# Mutating a minibinder against an Aneurinibacillus phage protein

The target is a phage protein from Aneurinibacillus.

Target sequence: MIDGLINGMDPYDYTLFQRAKIERRVKGDDKYNPKSKIEKIAEDVPCGIGNKTGTATAIRDGIGNVEVQQLYLMHTRFPDIKAGDIITVTGGGVVFGKYRAAPPYPVMDEKGVHHYEITLEVTNDA

Starting binder: DLFEEYGVELKNVELVEKEDGKEYFVFLFRTKSGEEKELEVNAVYVYYNADYLVREFRKFFEELQ

The two are predicted to dock like this:
């Protein structure tokens, strides 16, 4: 008997310990001066997040200062994240942060896409 | 439930990408004695081997007893 099968659940799901809200800037409805607007794509999306080790990469500006940008890696089964989406991650009732998504990378198994990995950068855009 | 069987509580899970591009899950458990213990496992094996994670949990918890 395989002791590891808990209720028929894929053990990967234990790793989805956080929740995400996903928002997207889209074109507005005003045909004369279409301003972009933020739409909610999803909320309470199961996800996992962690630091991307080795990604405290110095970001040079034009005056020689070095700004260290911390990147994060998110993973989720949710299939409709797009580059530029604004992702707010929460866990245990606490907001971990607000991030801008890089293009999702599909992680494949023999049956197709198993989940997506998304590099996140900290953002103050709201 | 395996965590109840060994008297541990899962407190956090973090995905870590190391400099060589390999990914690991880091599980933070709290024991009955109040100690916090970490288990690190290779993410690829979690993705592609349905019983791998549970075997690693069991091995780790046995070592805590």
């Amino acid at each position: 008997m395989i002791d590891g099968l808990i209720n028929g659940m894929d053990p990967y799901d234990y790793t989805l310990f956080q929740r995400a809200k996903i928002e997207r800037r889209v074109k507005g409805d005003d045909k004369y001066n279409p301003k972009s607007k933020i739409e909610k794509i999803a909320e309470d999306v199961p996800c996992g997040i962690g630091n991307k080790t080795g990604t405290a990469t110095a970001i040079r500006d034009g005056i020689g200062n070095v700004e260290v940008q911390q990147l994060y890696l998110m993973h989720t089964r949710f299939p409709d994240i797009k580059a530029g989406d604004i992702i707010t991650v929460t866990g245990g009732g606490v907001v971990f942060g607000k991030y801008r998504a890089a293009p999702p990378y599909p992680v494949m198994d023999e049956k197709g896409v198993h989940h997506y990995e998304i590099t996140l950068e900290v953002t103050n855009d709201a | 439930d395996l965590f109840e069987e060994y008297g541990v509580e899962l407190k956090n899970v973090e995905l870590v990408e190391k400099e060589d591009g390999k990914e690991y899950f880091v599980f933070l458990f709290r024991t009955k004695s109040g100690e916090e213990k970490e288990l690190e496992v290779n993410a690829v094996y979690v993705y592609y081997n349905a019983d791998y994670l549970v075997r690693e949990f069991r091995k780790f918890f046995e070592e805590l007893q």

None of these binders was made or assayed, so every structure and binding effect here is a prediction.

## Phenylalanine 57 to aspartate, arginine 58 to lysine

This mutant is predicted to weaken binding and is dropped. Both positions lie in the binder's third helix, where Phe57 grazes target Tyr14 and Arg58 has no steady partner. A carboxylate is probably a poor substitute for a ring there, but the mutant cannot be placed reliably on the target.

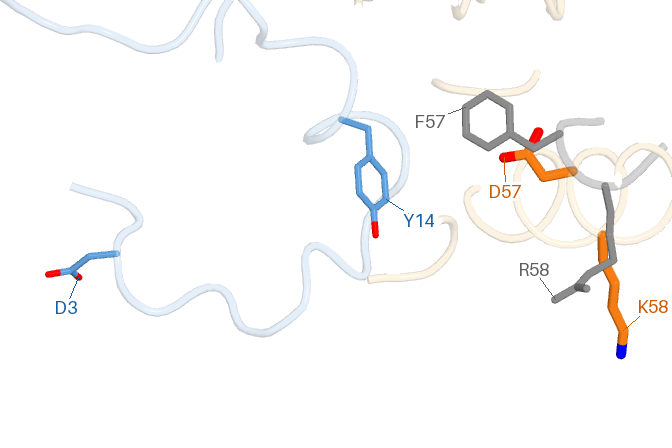
Phenylalanine 57 to aspartate and arginine 58 to lysine, with target Asp3 and Tyr14; old side chains are gray, new ones orange and target residues blue. Only one of the repeated predictions is pictured each time, with dashes for its possible hydrogen bonds; some don't hold up in repeat predictions, and the text doesn't count them.

## Glutamate 17 to valine, phenylalanine 25 to aspartate

Predicted affinity is essentially unchanged, and the starting binder remains the working design. Its first-strand Glu17 forms a salt bridge with target Lys52, while second-strand Phe25 rests against target Thr15 and His75. Giving up both sounds costly; with the mutant's position uncertain, the contacts cannot explain the tie.

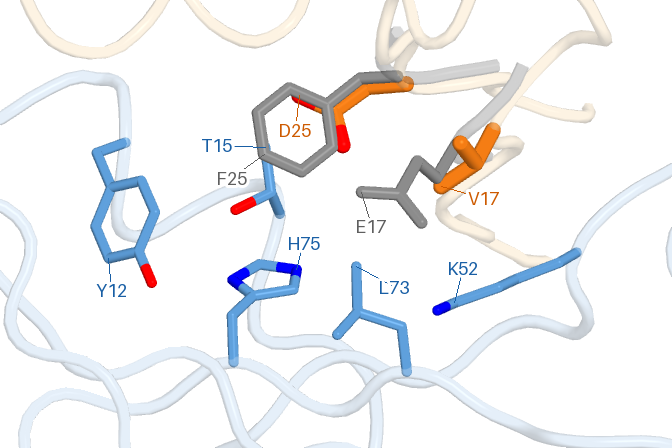
Glutamate 17 to valine and phenylalanine 25 to aspartate, with target Thr15, Lys52 and His75.

## Glutamate 14 to arginine, tyrosine 47 to aspartate

The pair underperforms in silico. Binder Glu14 only brushes the target, but Tyr47, in the second helix, lies against target Tyr12 and His115 and hydrogen-bonds to Glu117. Aspartate would remove the ring and bring negative charge toward that glutamate, a plausible cause, although no dependable complex emerges.

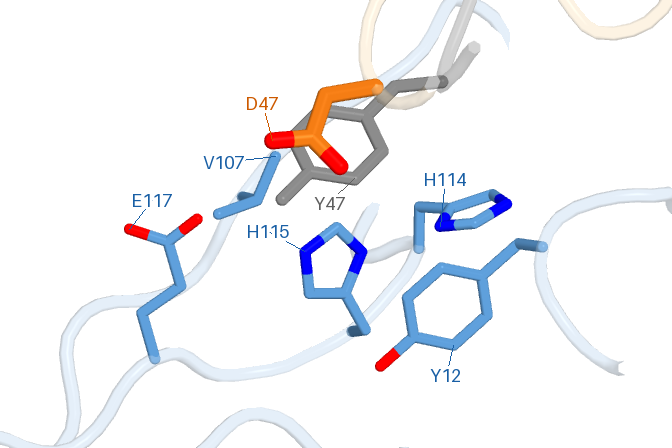
Tyrosine 47 to aspartate, with target Tyr12, His115 and Glu117.

## Glutamate 14 to asparagine, glutamate 23 to lysine

Predicted binding holds level, so neither mutation is kept. Binder Glu23, in the second strand, sits near the like charge of target Glu117; lysine forms a salt bridge there and also meets target Leu73. Binder Asn14 just skims target Ile49. The improved charge pairing brings no net gain in this combination.

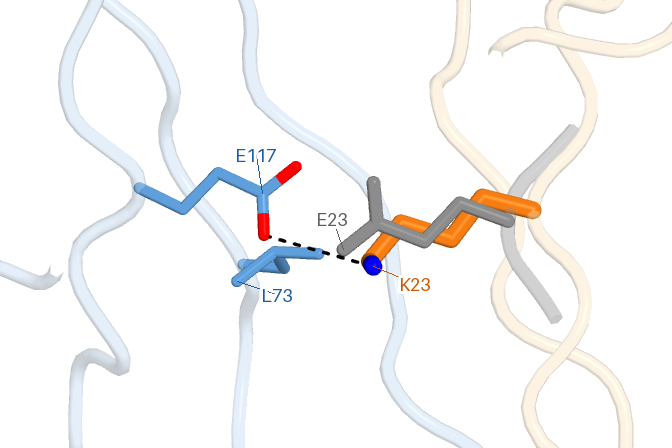
Glutamate 23 to lysine, with target Leu73 and Glu117.

## Leucine 10 to lysine, valine 54 to alanine

The result is a poorer predicted binder, with no well-defined binding mode. Binder Leu10, in the first strand, covers target Phe17, and Val54, in the third helix, meets target Pro11. Charging one hydrophobic contact or shrinking the other could account for the loss.

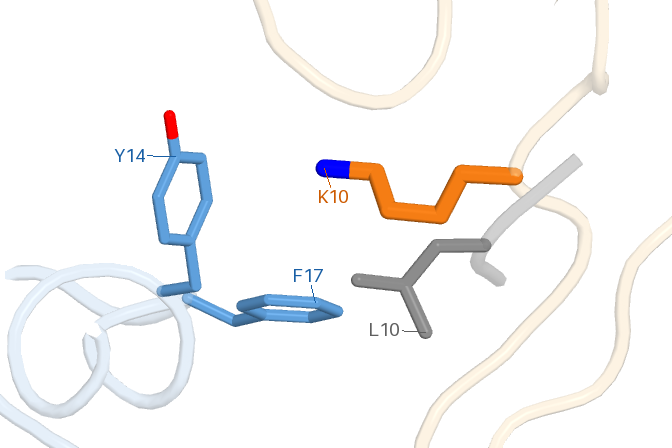
Leucine 10 to lysine, with target Tyr14 and Phe17.

## Phenylalanine 25 to leucine, arginine 58 to lysine

Predicted affinity is lower, and the binder's placement is uncertain. Leucine keeps binder position 25 hydrophobic but lacks the flat face presented to target Thr15 and His75. Ring loss is an incomplete explanation, since the aspartate mutant held level, and binder Lys58 could also contribute.

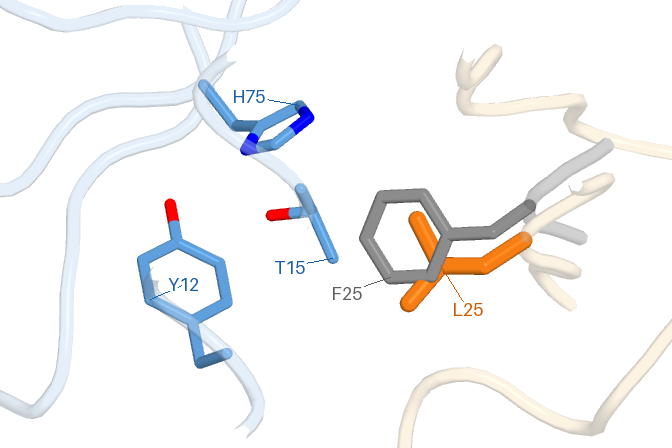
Phenylalanine 25 to leucine, with target Tyr12, Thr15 and His75.

## Phenylalanine 25 to leucine, glutamate 38 to valine

This combination also underperforms in silico, again without a reliable complex. Binder Glu38, in the third strand, has no lasting target contact. Suspicion therefore falls on Leu25, the mutation shared with the previous mutant, though it is not tested alone.

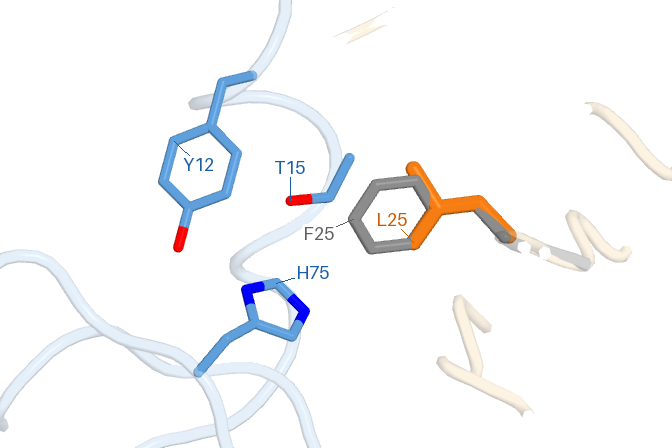
Phenylalanine 25 to leucine, beside target Tyr12, Thr15 and His75.

## Glutamate 14 to glutamine, tyrosine 48 to arginine

Predicted binding barely moves, and the working design stands. Binder Glu14 lightly touches target Ile49, Gly50 and Asn51, while Tyr48, in the second helix, hydrogen-bonds to the backbone of target Met108. Arginine can also donate hydrogen bonds, but the model is too uncertain to show whether it does.

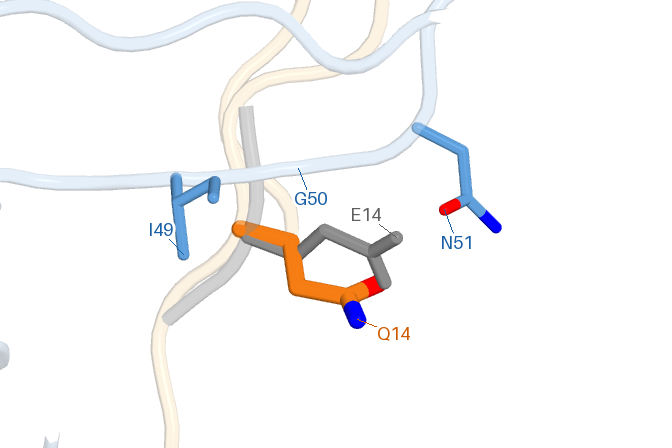
Glutamate 14 to glutamine, with target Ile49, Gly50 and Asn51.

## Leucine 2 to isoleucine, leucine 15 to phenylalanine

These mutations are predicted to strengthen binding, and the mutant becomes the working design. Binder position 2, in the first helix, has no steady target contact either way. In the first strand, Phe15 meets target Leu73 and His75 just as leucine did. Its broader ring probably fills that site better, although the two mutations are not separated.

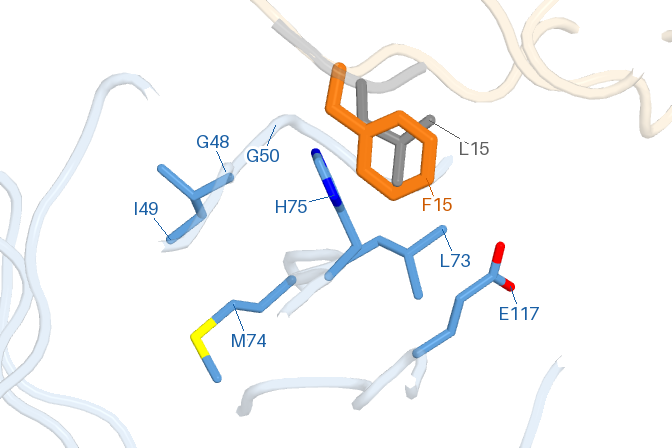
Leucine 15 to phenylalanine, with target Leu73 and His75.

## Glutamate 23 to lysine, phenylalanine 25 to histidine

Predicted affinity rises, and both mutations carry forward. Binder Lys23 again replaces a repulsion with a salt bridge to target Glu117, while His25 keeps a ring, now polar, against target Thr15 and His75.

Binder Phe15 also gains side-chain contact with target Ile49 and backbone hydrogen bonds to Ile49 and Gly50, suggesting that the first strand now pairs with a target strand. Since lysine gave no net gain earlier, the benefit may depend on His25 or Phe15.

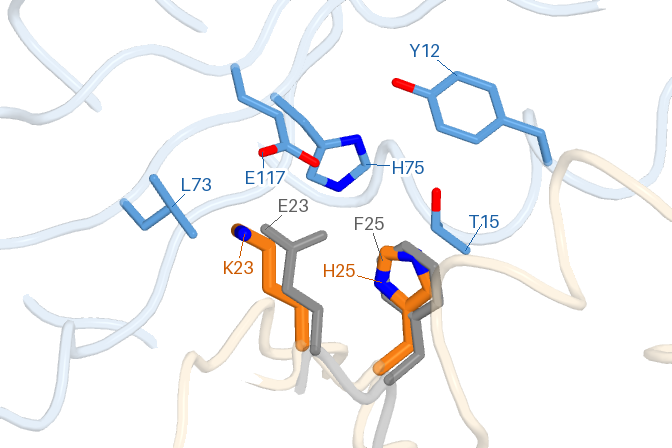
Phenylalanine 25 to histidine and glutamate 23 to lysine, with target Thr15, Leu73, His75 and Glu117.

## Valine 13 to threonine, phenylalanine 15 to tyrosine

This mutant is a poorer predicted binder and is set aside. Binder Thr13 trades valine's nonpolar contact with target Thr15 for a hydrogen bond to its backbone. Binder Tyr15 hydrogen-bonds to target Glu117 but loses side-chain contact with Ile49 and Met74. The new polar bonds may not repay the cost of stripping water from two hydroxyls.

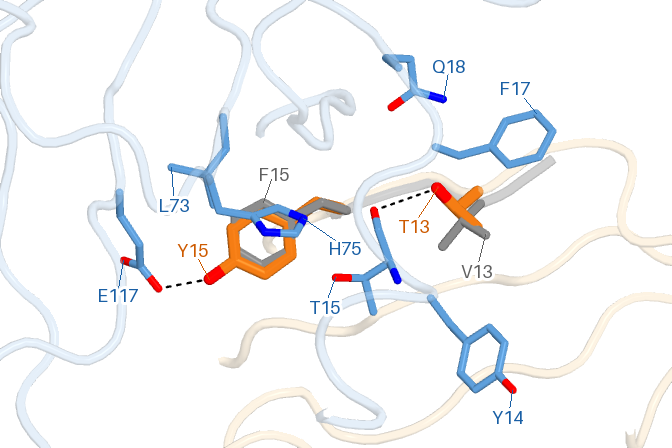
Phenylalanine 15 to tyrosine and valine 13 to threonine, with target Thr15, Phe17, His75 and Glu117.

## Aspartate 1 to asparagine, glutamate 17 to tryptophan

Predicted affinity drops sharply, and no credible complex remains. The binder's first residue has no steady partner, whereas Glu17 lies against target Lys52 and now makes backbone hydrogen bonds with Asn51 and Thr53. A bulky indole may disrupt that pairing; the earlier tolerance of valine came in a different working design.

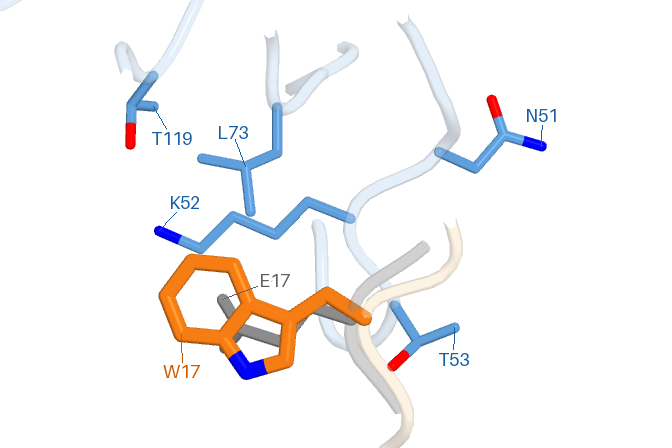
Glutamate 17 to tryptophan, with target Asn51, Lys52 and Thr53.

## Leucine 53 to valine, arginine 58 to isoleucine

The mutant performs about equally in silico and is not adopted. In the binder's third helix, Val53 keeps target Pro11 but no longer reaches Tyr14, and Ile58 loses arginine's faint contact with the target's N-terminus. Several first-strand backbone bonds disappear, perhaps offset by new contacts from binder Phe27, Val46 and Tyr48.

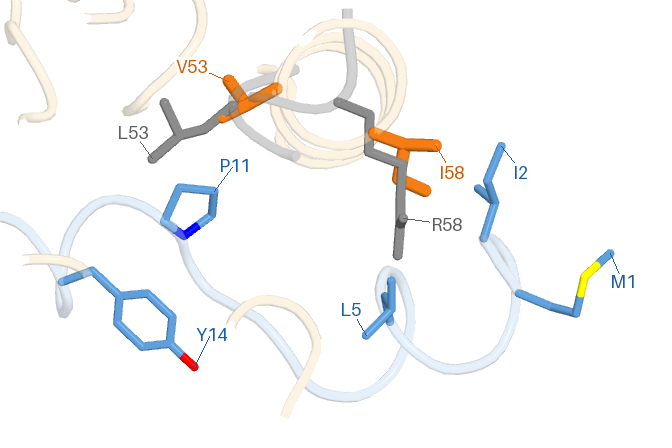
Leucine 53 to valine and arginine 58 to isoleucine, with target Met1, Ile2, Pro11 and Tyr14.

## Leucine 10 to valine, phenylalanine 15 to tyrosine

Predicted affinity is comparable, leaving the working design in place. Binder Val10 still meets target Phe17, and Tyr15 hydrogen-bonds to target Glu117, this time retaining Ile49 and Met74. Binder Glu17 loses its backbone bond to target Asn51. Tyrosine thus looks tolerable, which points toward Thr13, or its combination with tyrosine, in the earlier loss.

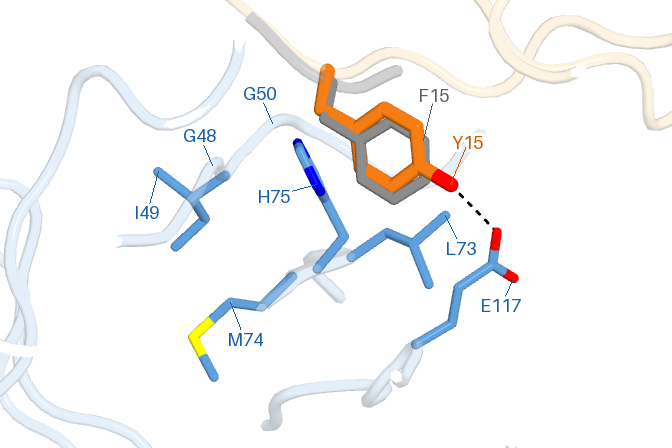
Phenylalanine 15 to tyrosine, with target Ile49, Leu73, Met74, His75 and Glu117.

## Phenylalanine 15 to valine, histidine 25 to leucine

Together these are predicted to weaken binding severely, and the binder finds no convincing position. Both rings flanking target His75 are removed. Valine is probably too short to span target Ile49, Leu73 and Met74 as phenylalanine does, and leucine at binder position 25 again accompanies a loss.

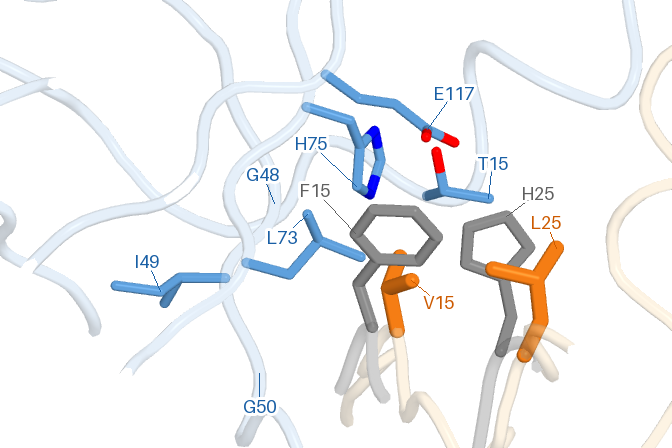
Phenylalanine 15 to valine and histidine 25 to leucine, with target Thr15, Ile49, Leu73 and His75.

## Aspartate 1 to serine, alanine 50 to proline

This mutant outperforms the working design in silico and replaces it. Binder Ala50, in the loop before the third helix, only grazes target Pro11; proline settles against it, and binder Val54 regains contact there. Added nonpolar surface and a stiffer loop are likely contributors, though binder Ser1, which has no steady partner, cannot be excluded.

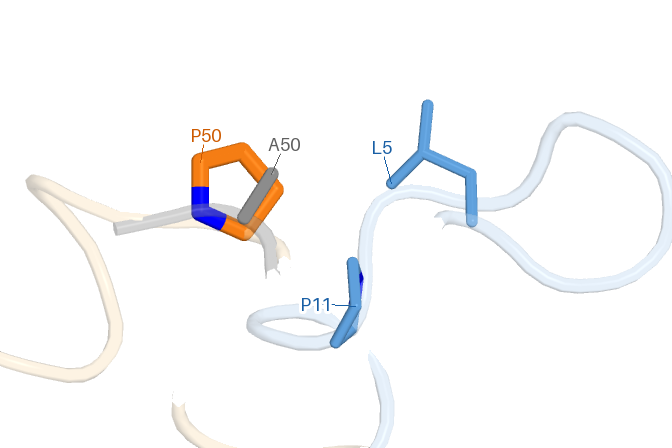
Alanine 50 to proline, with target Leu5 and Pro11.

## Aspartate 51 to glutamine, valine 54 to isoleucine

Predicted affinity is higher, so both third-helix mutations are kept. Binder Asp51 brushes target Asp3 and Gly4, whereas Gln51 lightly touches Met1 and Ile6. Binder Ile54 keeps target Pro11 but loses Ile6, and Pro50 gains target Gly4. Removing negative charge near target Asp3 may help, as may a larger hydrophobe against Pro11.

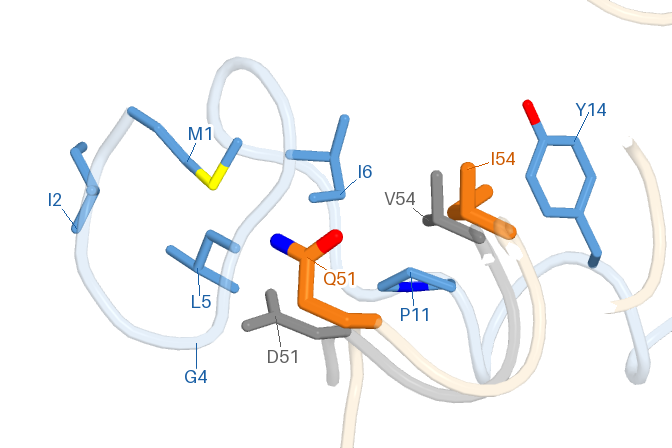
Valine 54 to isoleucine and aspartate 51 to glutamine, with target Met1, Gly4, Ile6 and Pro11.

## Lysine 11 to leucine, lysine 37 to arginine

Predicted binding is little altered, and neither mutation is retained. In the binder's first strand, Leu11 skims target Phe17 as lysine did, adding only a glancing contact with Gly92. Binder position 37, in the third strand, has no lasting partner with either side chain.

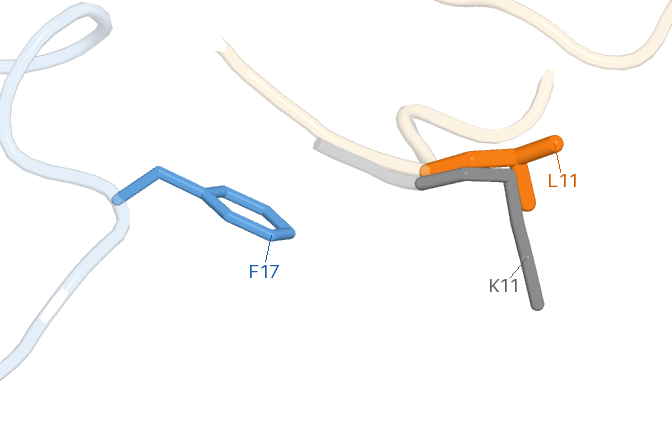
Lysine 11 to leucine, with target Phe17.

## Lysine 11 to leucine, asparagine 49 to aspartate

This pair, too, leaves predicted affinity about where it was and is not kept. Binder Leu11 remains marginal to target Phe17, and loop position 49 engages nothing steadily. Neighbouring Pro50 loses target Gly4 without an evident penalty.

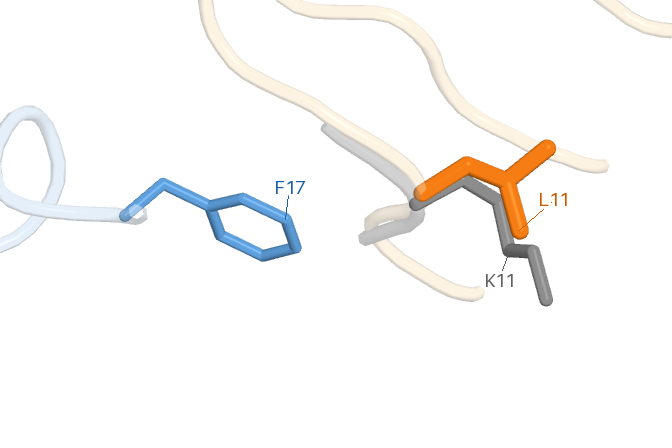
Lysine 11 to leucine, beside target Phe17.

## What this target wants from a binder

The best design is the working design that acquired Gln51 and Ile54, and it also carries Ser1, Ile2, Phe15, Lys23, His25 and Pro50. Its predicted binding is far stronger than the starting binder's, with a confidently modelled interface.

Final binder: SIFEEYGVELKNVEFVEKEDGKKYHVFLFRTKSGEEKELEVNAVYVYYNPQYLIREFRKFFEELQ

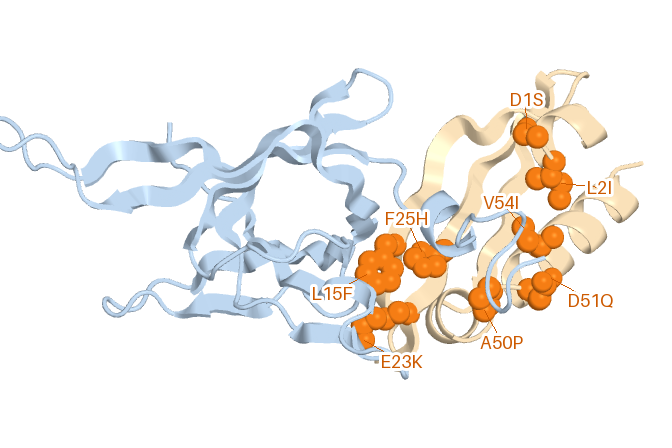
The whole final complex, with the target pale blue, the binder pale orange and side chains that differ from the start as orange spheres.

The predictions favor a first strand that pairs through binder positions 15 and 17 with the target backbone between Ile49 and Thr53. Position 15 suits an aromatic ring against target Ile49, Leu73, Met74 and His75. Nearby, they favor binder histidine at 25 against target Thr15 and His75, together with lysine at 23 facing target Glu117.

The rest is largely nonpolar. Binder Leu10 and Val13 cover target Phe17; Phe3, Phe27, Leu53 and Phe57 gather around target Tyr14; and Pro50, Leu53 and Ile54 meet target Pro11. Binder Tyr47 lays its ring against target Val107, His114 and His115, and neutral glutamine appears suitable at binder position 51.

The binder changes to avoid are leucine at 25, valine at 15, tryptophan at 17, charge at 10, 47 or 57, and possibly threonine at 13 or alanine at 54. Every mutation came with a partner, so these predicted preferences remain inferences.